Interviewer: The target is a Cupin type-2 domain-containing protein from Bacteroidota, possibly just one domain.

Target sequence: MSSNSFLRLKEDILEKELVPGFNARLIHTDEVTIGHVQAQKGSVLPEHQHPHQQVTNVISGKLSMTVDGKTKICEAGDAVVIPGNTPHSAEALTDCYLIDVFHPVREDYK

Starting antibody Fv: VH: QVQLQESGPELVKPGASVKISCKASGYTFTYYGISWVKQSNGKSLEWIGIIYTYRGSTNYNQKFKGKATLTVDQASSTAYMQLNSLTSEDSAVYYCVRDGDIPKDGFYWGQGTTLTVSS VL: DIVLTQSPSSIYASLGERVTLTCKASQDIKKWLNWFQQKPGKSPKTLIYRTDKLDDGVPSRFSGGGSGQDYSLTISSLEFEDIGIYYCLQYLPTPRTFGGGTRLEIK

Predicted starting complex, target first:
């Protein structure tokens, strides 16, 4: 990763289905994972947690996010901060493009 | 390696309360939730609820609100379920289940705690 | 609440037969479905998670599939150790719900 500083996502990184309806191109550094996520309208990510802290940035579309029981509809330009070990869920109300940032690296996505 | 060890069988009278424990080992306790499941007469499985062990957040099946209370003790890596106002309909086997992990969401089940409520 | 209907309720099959169990959801559960096996006198054990992924240590004769409302579990060649009750579980919305189970026996 550090030996190739310049990435063209569509050419250099294969898309991976993380869960049904959520497909991502993933960039891993030594400290973070960044996911460029395409979420299909109607896709649901059920309530779960993980130790990684997460920031979900909504680039386009409408995403319903629930974090520790509190629900908001997020739109382009909105960001959601999810502390580590915090239950959360999501529903794509439209097709969405998201940028997810995780710390530490999501080794389970590799 | 992952192990959920539940407390032993309980024989109790109607109207009493019981607290079932579930001691976890072989993994980082605070990274996952603990669900509880009721199995009646070796057939029906019903999800009671989940507790997320780091923050203590809970999500209950509405059917069990008021009947069950879920708690954790992080220091001992132990989850608890208290059942109140017991009736014969509460006689069942109760399982704790490691839950709440989506990337690998295979569940790990405790051995079960048999609860018998009789007069 | 999402209702899961398992069929058949019982299967009587011979050793080596191919066996298929079905689980029908009352609405689209988007592949958020697990299969569990409960052998006599034991706690449930995960076989398949997220519709078609084998849990660790599960023999390759087990497979899962489906989408939408319709899901199946297949045992390609039945063995004596496969006797038990098989349950499906959906975990898309809360409450999580289980099917009523399919009892599998050797004739």
């Amino acid at each position: 990763m550090s030996s190739n500083s310049f990435l063209r996502l569509k050419e250099d990184i294969l898309e991976k289905e993380l869960v049904p309806g959520f497909n991502a191109r993933l960039i891993h550094t030594d400290e973070v994972t960044i996911g460029h996520v395409q979420a299909q309208k109607g896709s649901v990510l059920p309530e779960h947690q993980h130790p990684h802290q997460q920031v979900t940035n909504v680039i386009s579309g409408k995403l319903s996010m629930t974090v520790d029981g509190k629900t908001k509809i997020c739109e382009a330009g909105d960001a959601v901060v999810i502390p580590g070990n915090t239950p959360h869920s999501a529903e794509a109300l439209t097709d969405c493009y998201l940028i997810d940032v995780f710390h530490p690296v999501r080794e389970d996505y590799k | 390696q992952v192990q959920l060890q539940e407390s032993g069988p309980e024989l109790v009278k109607p109207g009493a309360s019981v607290k079932i424990s579930c001691k976890a080992s072989g993994y980082t306790f605070t990274y996952y939730g603990i669900s509880w499941v009721k199995q009646s007469n070796g057939k029906s499985l019903e999800w009671i609820g989940i507790i997320y062990t780091y923050r203590g957040s809970t999500n209950y099946n509405q059917k069990f609100k008021g009947k069950a209370t879920l708690t954790v003790d992080q220091a001992s890596s132990t989850a608890y379920m208290q059942l109140n106002s017991l009736t014969s309909e509460d006689s069942a086997v109760y399982y704790c289940v490691r839950d709440g992990d989506i990337p690998k969401d295979g569940f790990y089940w405790g051995q079960g705690t048999t609860l018998t409520v009789s007069s | 609440d999402i209702v899961l209907t398992q069929s058949p309720s019982s299967i009587y099959a011979s050793l080596g037969e191919r066996v298929t169990l079905t689980c029908k959801a009352s609405q689209d559960i988007k592949k958020w479905l697990n299969w569990f096996q409960q052998k006599p006198g034991k706690s449930p054990k995960t076989l398949i998670y997220r519709t078609d992924k084998l849990d660790d240590g599960v023999p390759s004769r087990f497979s899962g599939g489906g989408s939408g409302q319709d899901y199946s579990l297949t045992i390609s060649s039945l063995e004596f150790e496969d006797i038990g009750i098989y349950y499906c579980l959906q975990y898309l919305p809360t409450p999580r719900t289980f099917g009523g189970g399919t009892r599998l026996e050797i004739k």

Designer: All structures and effects here are computational predictions, judged at the interface rather than measured.

Interviewer: Numbering sequentially along the heavy (H:) and light (L:) chains, with target residues unprefixed, we start with H:tyrosine 54 to glycine, H:proline 103 to threonine and H:aspartate 105 to serine.

Designer: H:Tyr54 rests on Asn85, H:Pro103 grazes Arg106 and Asp108, and H:Asp105 has no steady partner. The ranking holds level, so the start remains the working design. Glycine loses Asn85 while L:Lys30 gains Gly42 and Val44, possibly compensating.

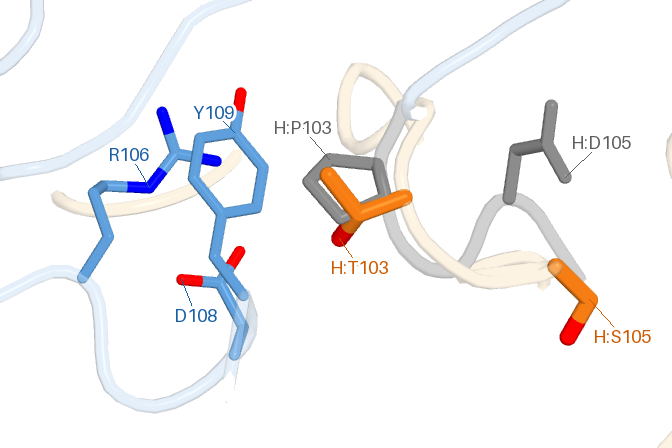
H:Pro103 to threonine and H:Asp105 to serine with Arg106, Asp108 and Tyr109; old side chains are gray, new ones orange and target residues blue. The close-ups each come from a single predicted structure, whose polar contacts are dashed; the text goes by what most predictions agree on, which may be fewer bonds.

Interviewer: What about H:tyrosine 52 to threonine, H:threonine 53 to arginine and H:tyrosine 54 to phenylalanine?

Designer: H:Tyr52 hydrogen-bonds to Glu47 and packs against it, His48, Gln49 and Pro87. H:Thr53 brushes Gln49, and H:Tyr54 meets Asn85. This ranks far worse, with no reliable binding arrangement. Losing the ring at H:52 is a plausible but unisolated cause.

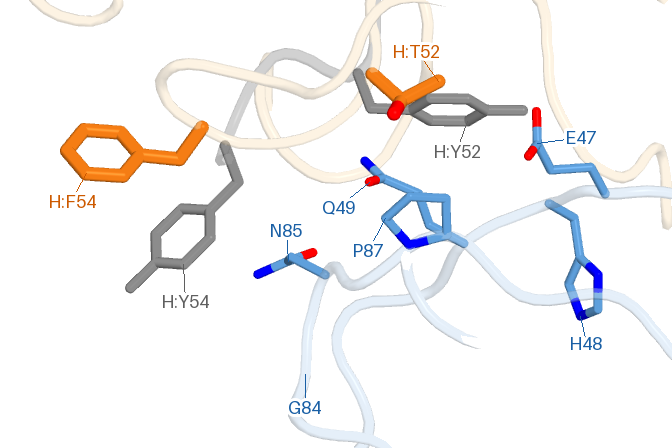
H:Tyr52 to threonine and H:Tyr54 to phenylalanine, overlaid on the earlier pose, with Glu47, Gln49 and Asn85.

Interviewer: And H:tyrosine 32 to histidine, H:tyrosine 52 to serine and L:tyrosine 91 to phenylalanine?

Designer: Beside H:Tyr52's broad contact, H:Tyr32 only skims Gln49 and L:Tyr91 Pro46. Computed binding goes down sharply. Serine keeps just Pro87, and H:Gly100 loses its backbone bond to Gln49. Serine is probably too small to cover this surface.

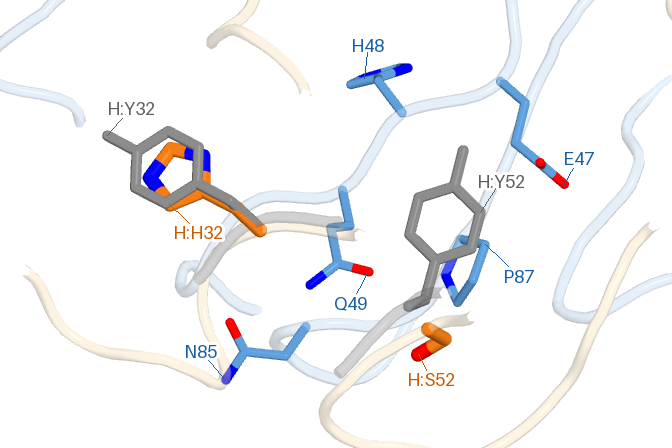
H:Tyr52 to serine and H:Tyr32 to histidine with Glu47, Gln49 and Pro87.

Interviewer: Next come H:threonine 30 to serine, H:arginine 55 to lysine and L:lysine 30 to arginine.

Designer: H:Thr30's backbone bonds to Gln49, H:Arg55 salt-bridges Asp68 and packs on Thr86, and L:Lys30 grazes Pro20 and Gly42. The variant ranks worse. The backbone bond survives and L:Arg30 reaches Gly42's backbone, but the salt bridge disappears, which may contribute.

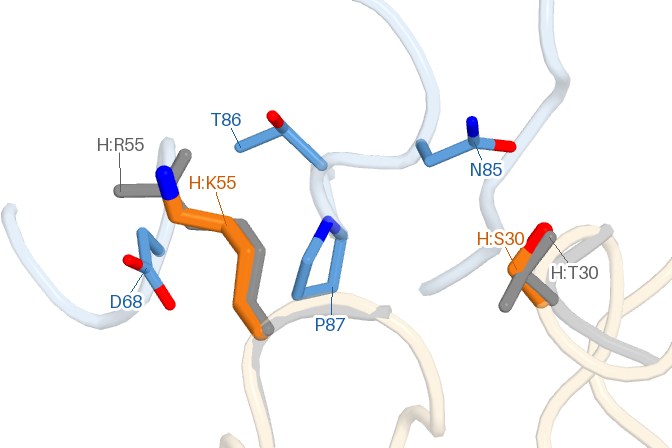
H:Arg55 to lysine and H:Thr30 to serine with Asp68, Asn85 and Thr86.

Interviewer: Suppose H:arginine 55 to lysine accompanies H:tyrosine 31 to aspartate and L:leucine 92 to asparagine?

Designer: H:Arg55 pairs with Asp68, H:Tyr31 touches Pro51 and bonds its backbone to Gln49, and L:Leu92 meets Val44. Computed binding is about unchanged. Those contacts persist, and H:Asp31 and H:Thr30's backbone gain hydrogen bonds to Asn85, perhaps offsetting a cost from lysine.

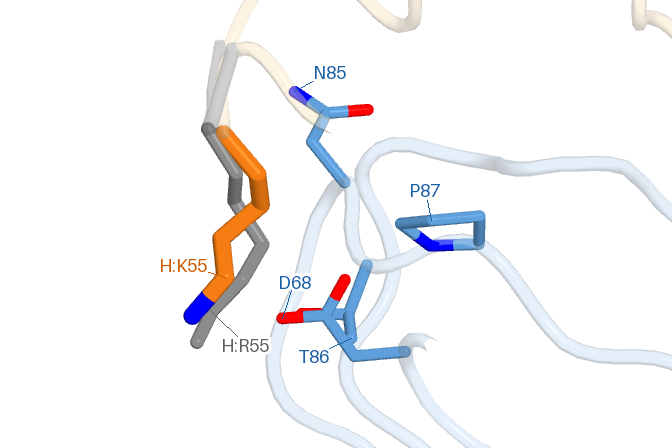
H:Arg55 to lysine with Asp68 and Thr86.

Interviewer: How do H:tyrosine 32 to aspartate and H:arginine 55 to tyrosine fare?

Designer: H:Tyr32 lightly touches Gln49, and H:Arg55 holds Asp68 and Thr86. The pair ranks much worse. H:Asp32 gains a backbone bond to Gln49, but H:Tyr55 contacts Asn85 instead of arginine's partners. A neutral ring cannot form the salt bridge, which likely matters.

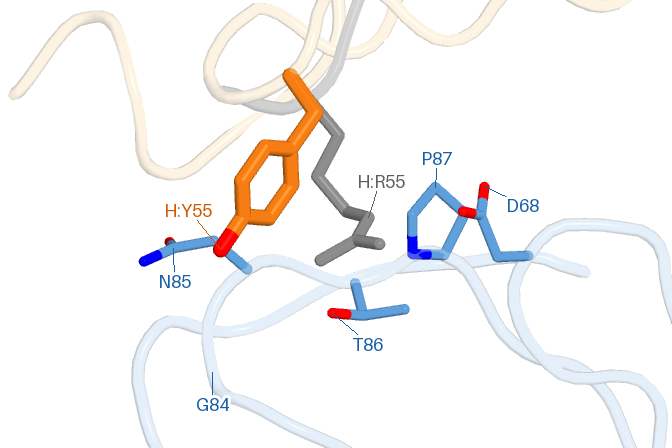
H:Arg55 to tyrosine with Asp68, Asn85 and Thr86.

Interviewer: Now H:tyrosine 31 to methionine, H:glycine 33 to asparagine and L:tryptophan 32 to phenylalanine.

Designer: H:Tyr31 contacts Gln49 and Pro51, and H:Gly33 borders Gln49. L:Trp32 covers Val19, Pro20, Leu45 and Pro46 and bonds to Val44's backbone. The result ranks far worse, without a trustworthy complex. Phenylalanine lacks tryptophan's breadth and hydrogen-bond donor, though crowding at H:33 could also be responsible.

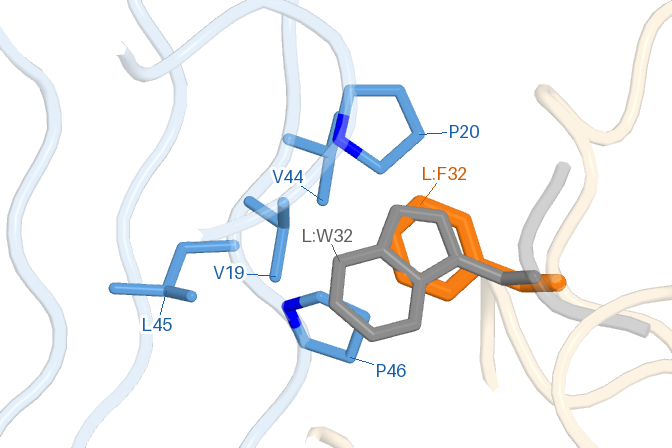
L:Trp32 to phenylalanine with Val19, Pro20, Val44, Leu45 and Pro46.

Interviewer: What of H:tyrosine 52 to arginine, H:asparagine 59 to proline and H:isoleucine 102 to valine?

Designer: H:Tyr52 spans Glu47 to Gln49, H:Asn59 skims Glu47, and H:Ile102 lies against Leu45, Pro46 and His48. Computed binding goes down steeply, and the placement becomes uncertain. Arginine may imitate the ring poorly, or proline may distort the backbone.

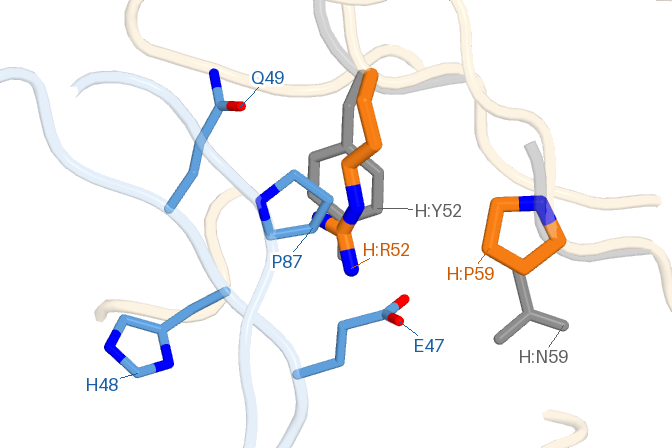
H:Tyr52 to arginine and H:Asn59 to proline, overlaid on the earlier pose, with Glu47, His48, Gln49 and Pro87.

Interviewer: Then H:isoleucine 50 to proline, H:threonine 53 to arginine and H:glycine 100 to arginine?

Designer: H:Ile50 grazes Glu47 and H:Thr53 Gln49, while H:Gly100 bonds to Gln49 backbone to backbone. It ranks far worse. No dependable complex emerges to explain why, though proline and the bulky arginines could each reshape the binding loops.

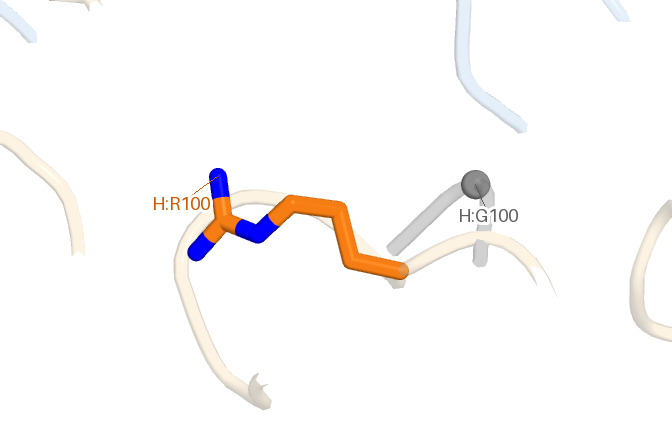
H:Gly100 to arginine, with no target residue near enough to draw.

Interviewer: How about H:arginine 55 to lysine with L:lysine 31 to glutamine?

Designer: H:Arg55 engages Asp68 and Thr86, and L:Lys31 brushes Pro20. Computed binding goes down. Lysine keeps the salt bridge but packs less against Asp68, and glutamine still brushes Pro20, so the contacts explain little.

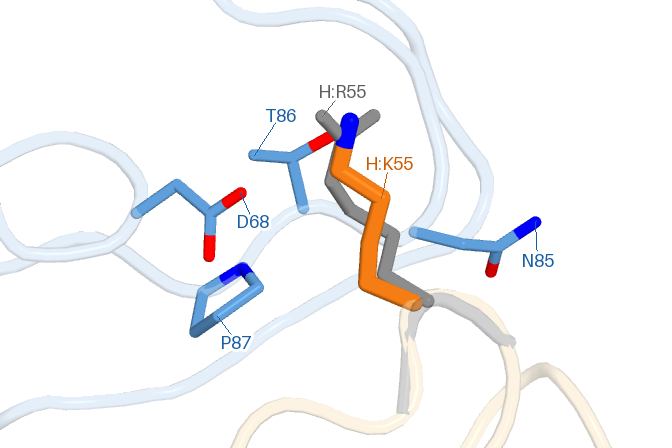
H:Arg55 to lysine beside Asp68 and Thr86.

Interviewer: And H:aspartate 101 to threonine with L:threonine 94 to tyrosine?

Designer: H:Asp101 only skims Gln49, and L:Thr94 has no steady partner. This ranks better and becomes the working design. H:Thr101 bonds to Gln49's backbone, and L:Tyr94 packs against and hydrogen-bonds to Glu47, while H:Tyr52's bond moves to Glu47's backbone. Tyrosine's longer reach plausibly helps, but either substitution could be responsible.

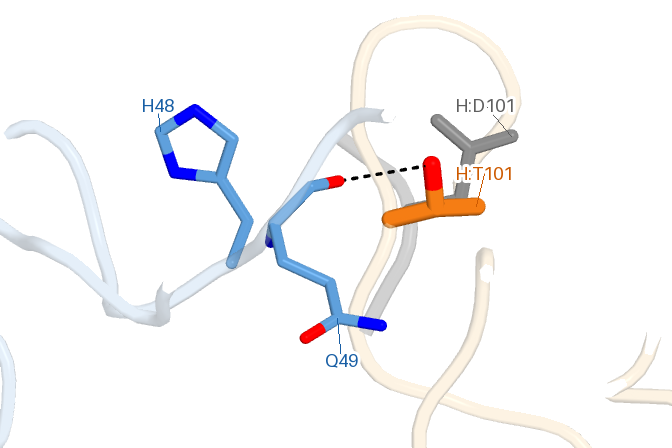
H:Asp101 to threonine with His48 and Gln49.

Interviewer: From there, H:glycine 33 to serine, H:tyrosine 52 to asparagine and L:leucine 92 to valine?

Designer: H:Gly33 borders Gln49, H:Tyr52 covers Glu47 to Gln49 and Pro87, and L:Leu92 touches Val44 and Pro46. Down goes computed binding, by a wide margin. H:Ser33 and H:Asn52 bond to Gln49, but asparagine loses Glu47 and His48, valine loses Pro46, and H:Ser57 releases Asp68. New hydrogen bonds apparently cannot replace the packing.

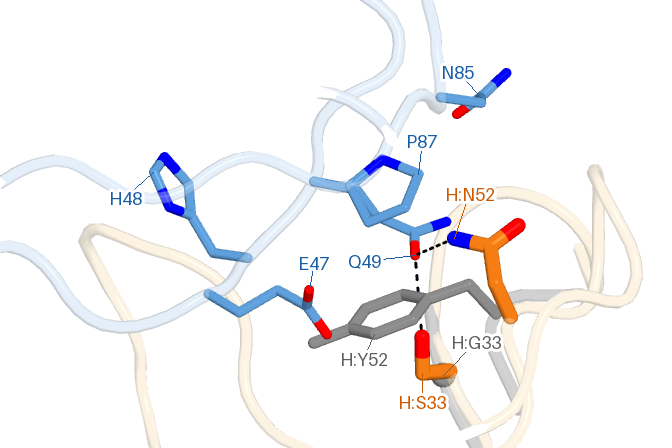
H:Tyr52 to asparagine and H:Gly33 to serine with Glu47, His48, Gln49 and Pro87.

Interviewer: What follows H:threonine 30 to asparagine, H:glycine 100 to arginine and H:isoleucine 102 to aspartate?

Designer: H:Thr30 and H:Gly100 hold Gln49 through their backbones; H:Ile102 packs on Leu45 and His48 and bonds its backbone to Arg106. The design ranks far worse. H:Arg100 bonds to the Pro46 and Glu47 backbones, and H:Asp102 salt-bridges Arg106 and bonds to Tyr109. Those gains probably cannot repay losing glycine's Gln49 bond and the hydrophobic Leu45 contact.

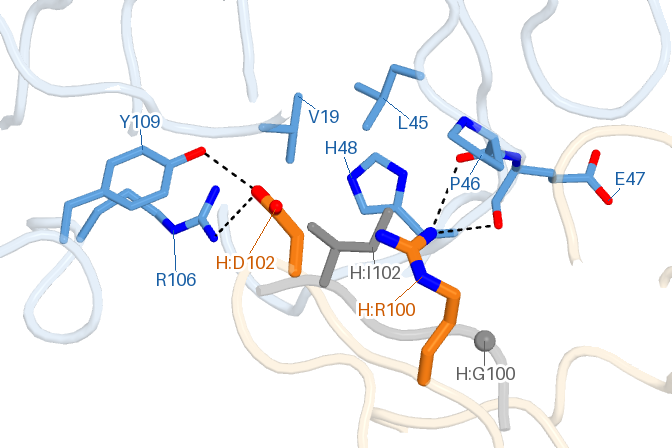
H:Ile102 to aspartate and H:Gly100 to arginine with Leu45, Pro46, Glu47, Arg106 and Tyr109.

Interviewer: Next, H:glycine 100 to aspartate and L:leucine 92 to asparagine.

Designer: H:Gly100 bonds to Gln49, and L:Leu92 meets Val44 and Pro46. Computed binding goes down. H:Asp100 finds no steady partner, H:Thr101 loses Gln49, and asparagine keeps only Val44. That asparagine appeared earlier in a level round, so I suspect the loop needs glycine's compactness.

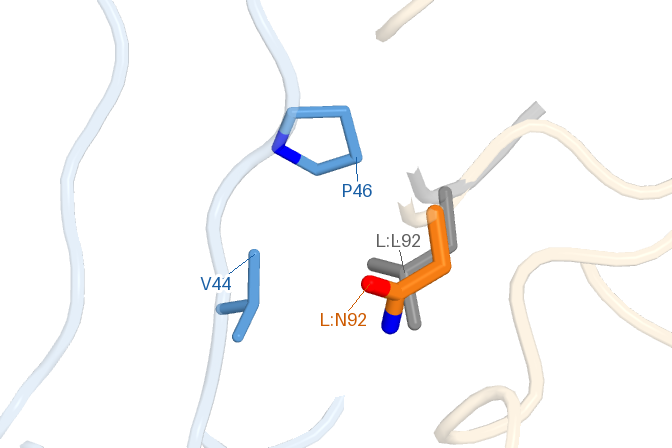
L:Leu92 to asparagine with Val44 and Pro46.

Interviewer: What about H:tyrosine 31 to asparagine, H:proline 103 to valine and L:tyrosine 91 to valine?

Designer: H:Tyr31 contacts Gln49 and Pro51, H:Pro103 now rests on Asp108 and Tyr109, and L:Tyr91 grazes Pro46. Computed binding goes up, giving a new working design. H:Asn31 keeps tyrosine's contacts, and it and H:Thr30's backbone bond to Asn85. H:Val103 retains Tyr109 and H:Tyr52 regains Glu47's side chain, though H:Thr101 loses Gln49. A small polar residue seems to suit H:31, as aspartate suggested, but the credit cannot be separated.

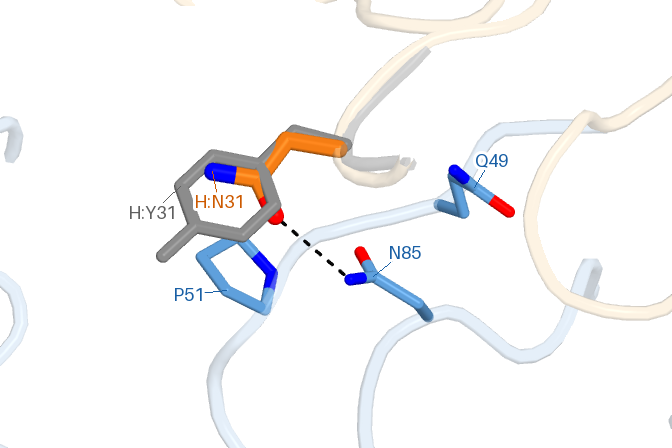
H:Tyr31 to asparagine with Gln49, Pro51 and Asn85.

Interviewer: And H:threonine 30 to isoleucine, H:arginine 55 to lysine and H:phenylalanine 107 to serine?

Designer: H:Thr30's backbone holds Gln49 and Asn85, H:Arg55 pairs with Asp68, and H:Phe107 has no steady contact. It ranks about the same, so the working design stays. Isoleucine keeps the backbone bonds and lysine the salt bridge, which likely explains the tie.

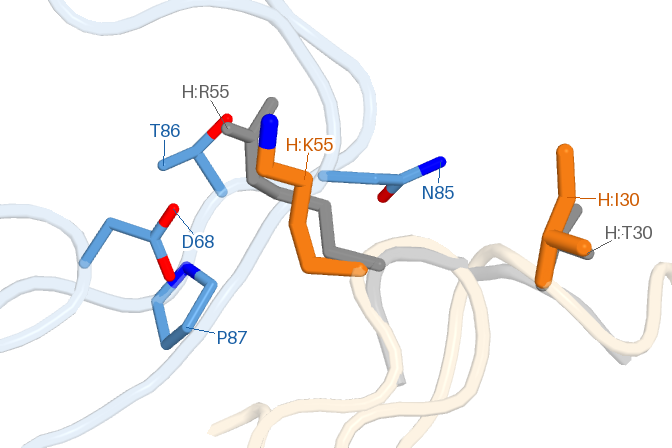
H:Arg55 to lysine and H:Thr30 to isoleucine with Asp68, Asn85 and Thr86.

Interviewer: Which design is best overall?

Designer: The one carrying H:Asn31, H:Thr101, H:Val103, L:Val91 and L:Tyr94. It ranks better than the start, with a confidently predicted interface.

Final sequence: VH: QVQLQESGPELVKPGASVKISCKASGYTFTNYGISWVKQSNGKSLEWIGIIYTYRGSTNYNQKFKGKATLTVDQASSTAYMQLNSLTSEDSAVYYCVRDGTIVKDGFYWGQGTTLTVSS VL: DIVLTQSPSSIYASLGERVTLTCKASQDIKKWLNWFQQKPGKSPKTLIYRTDKLDDGVPSRFSGGGSGQDYSLTISSLEFEDIGIYYCLQVLPYPRTFGGGTRLEIK

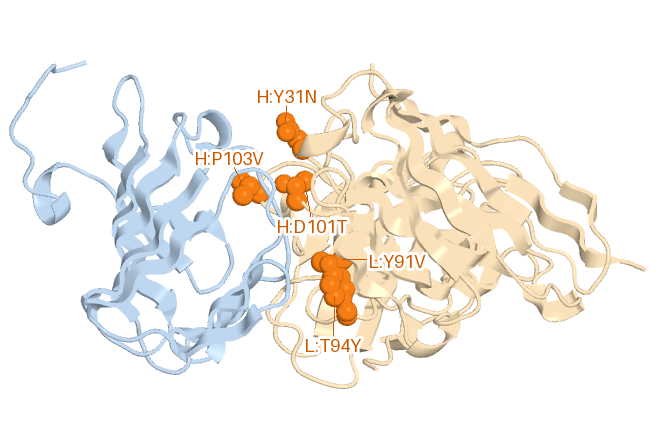
The final complex, target pale blue and binder pale orange, with side chains that differ from the start as orange spheres.

Interviewer: What does this target want?

Designer: The predictions favor a grip on its Val44 to Gln49 stretch: tyrosines at H:52 and L:94 around Glu47, glycine at H:100 against Gln49, hydrophobic H:Ile102 on Leu45 and His48, and L:Trp32 across Val19, Pro20 and Pro46. Alongside, they favor small polar H:Asn31 for Asn85 and a positive charge at H:55 for Asp68, with arginine safer than lysine. H:30 works through its backbone and appears more tolerant. Though substitutions always came in groups, the predictions argue against replacing H:Tyr52, adding a side chain at H:100, removing the charge at H:55, or trading packing for polar contacts in the center of the interface.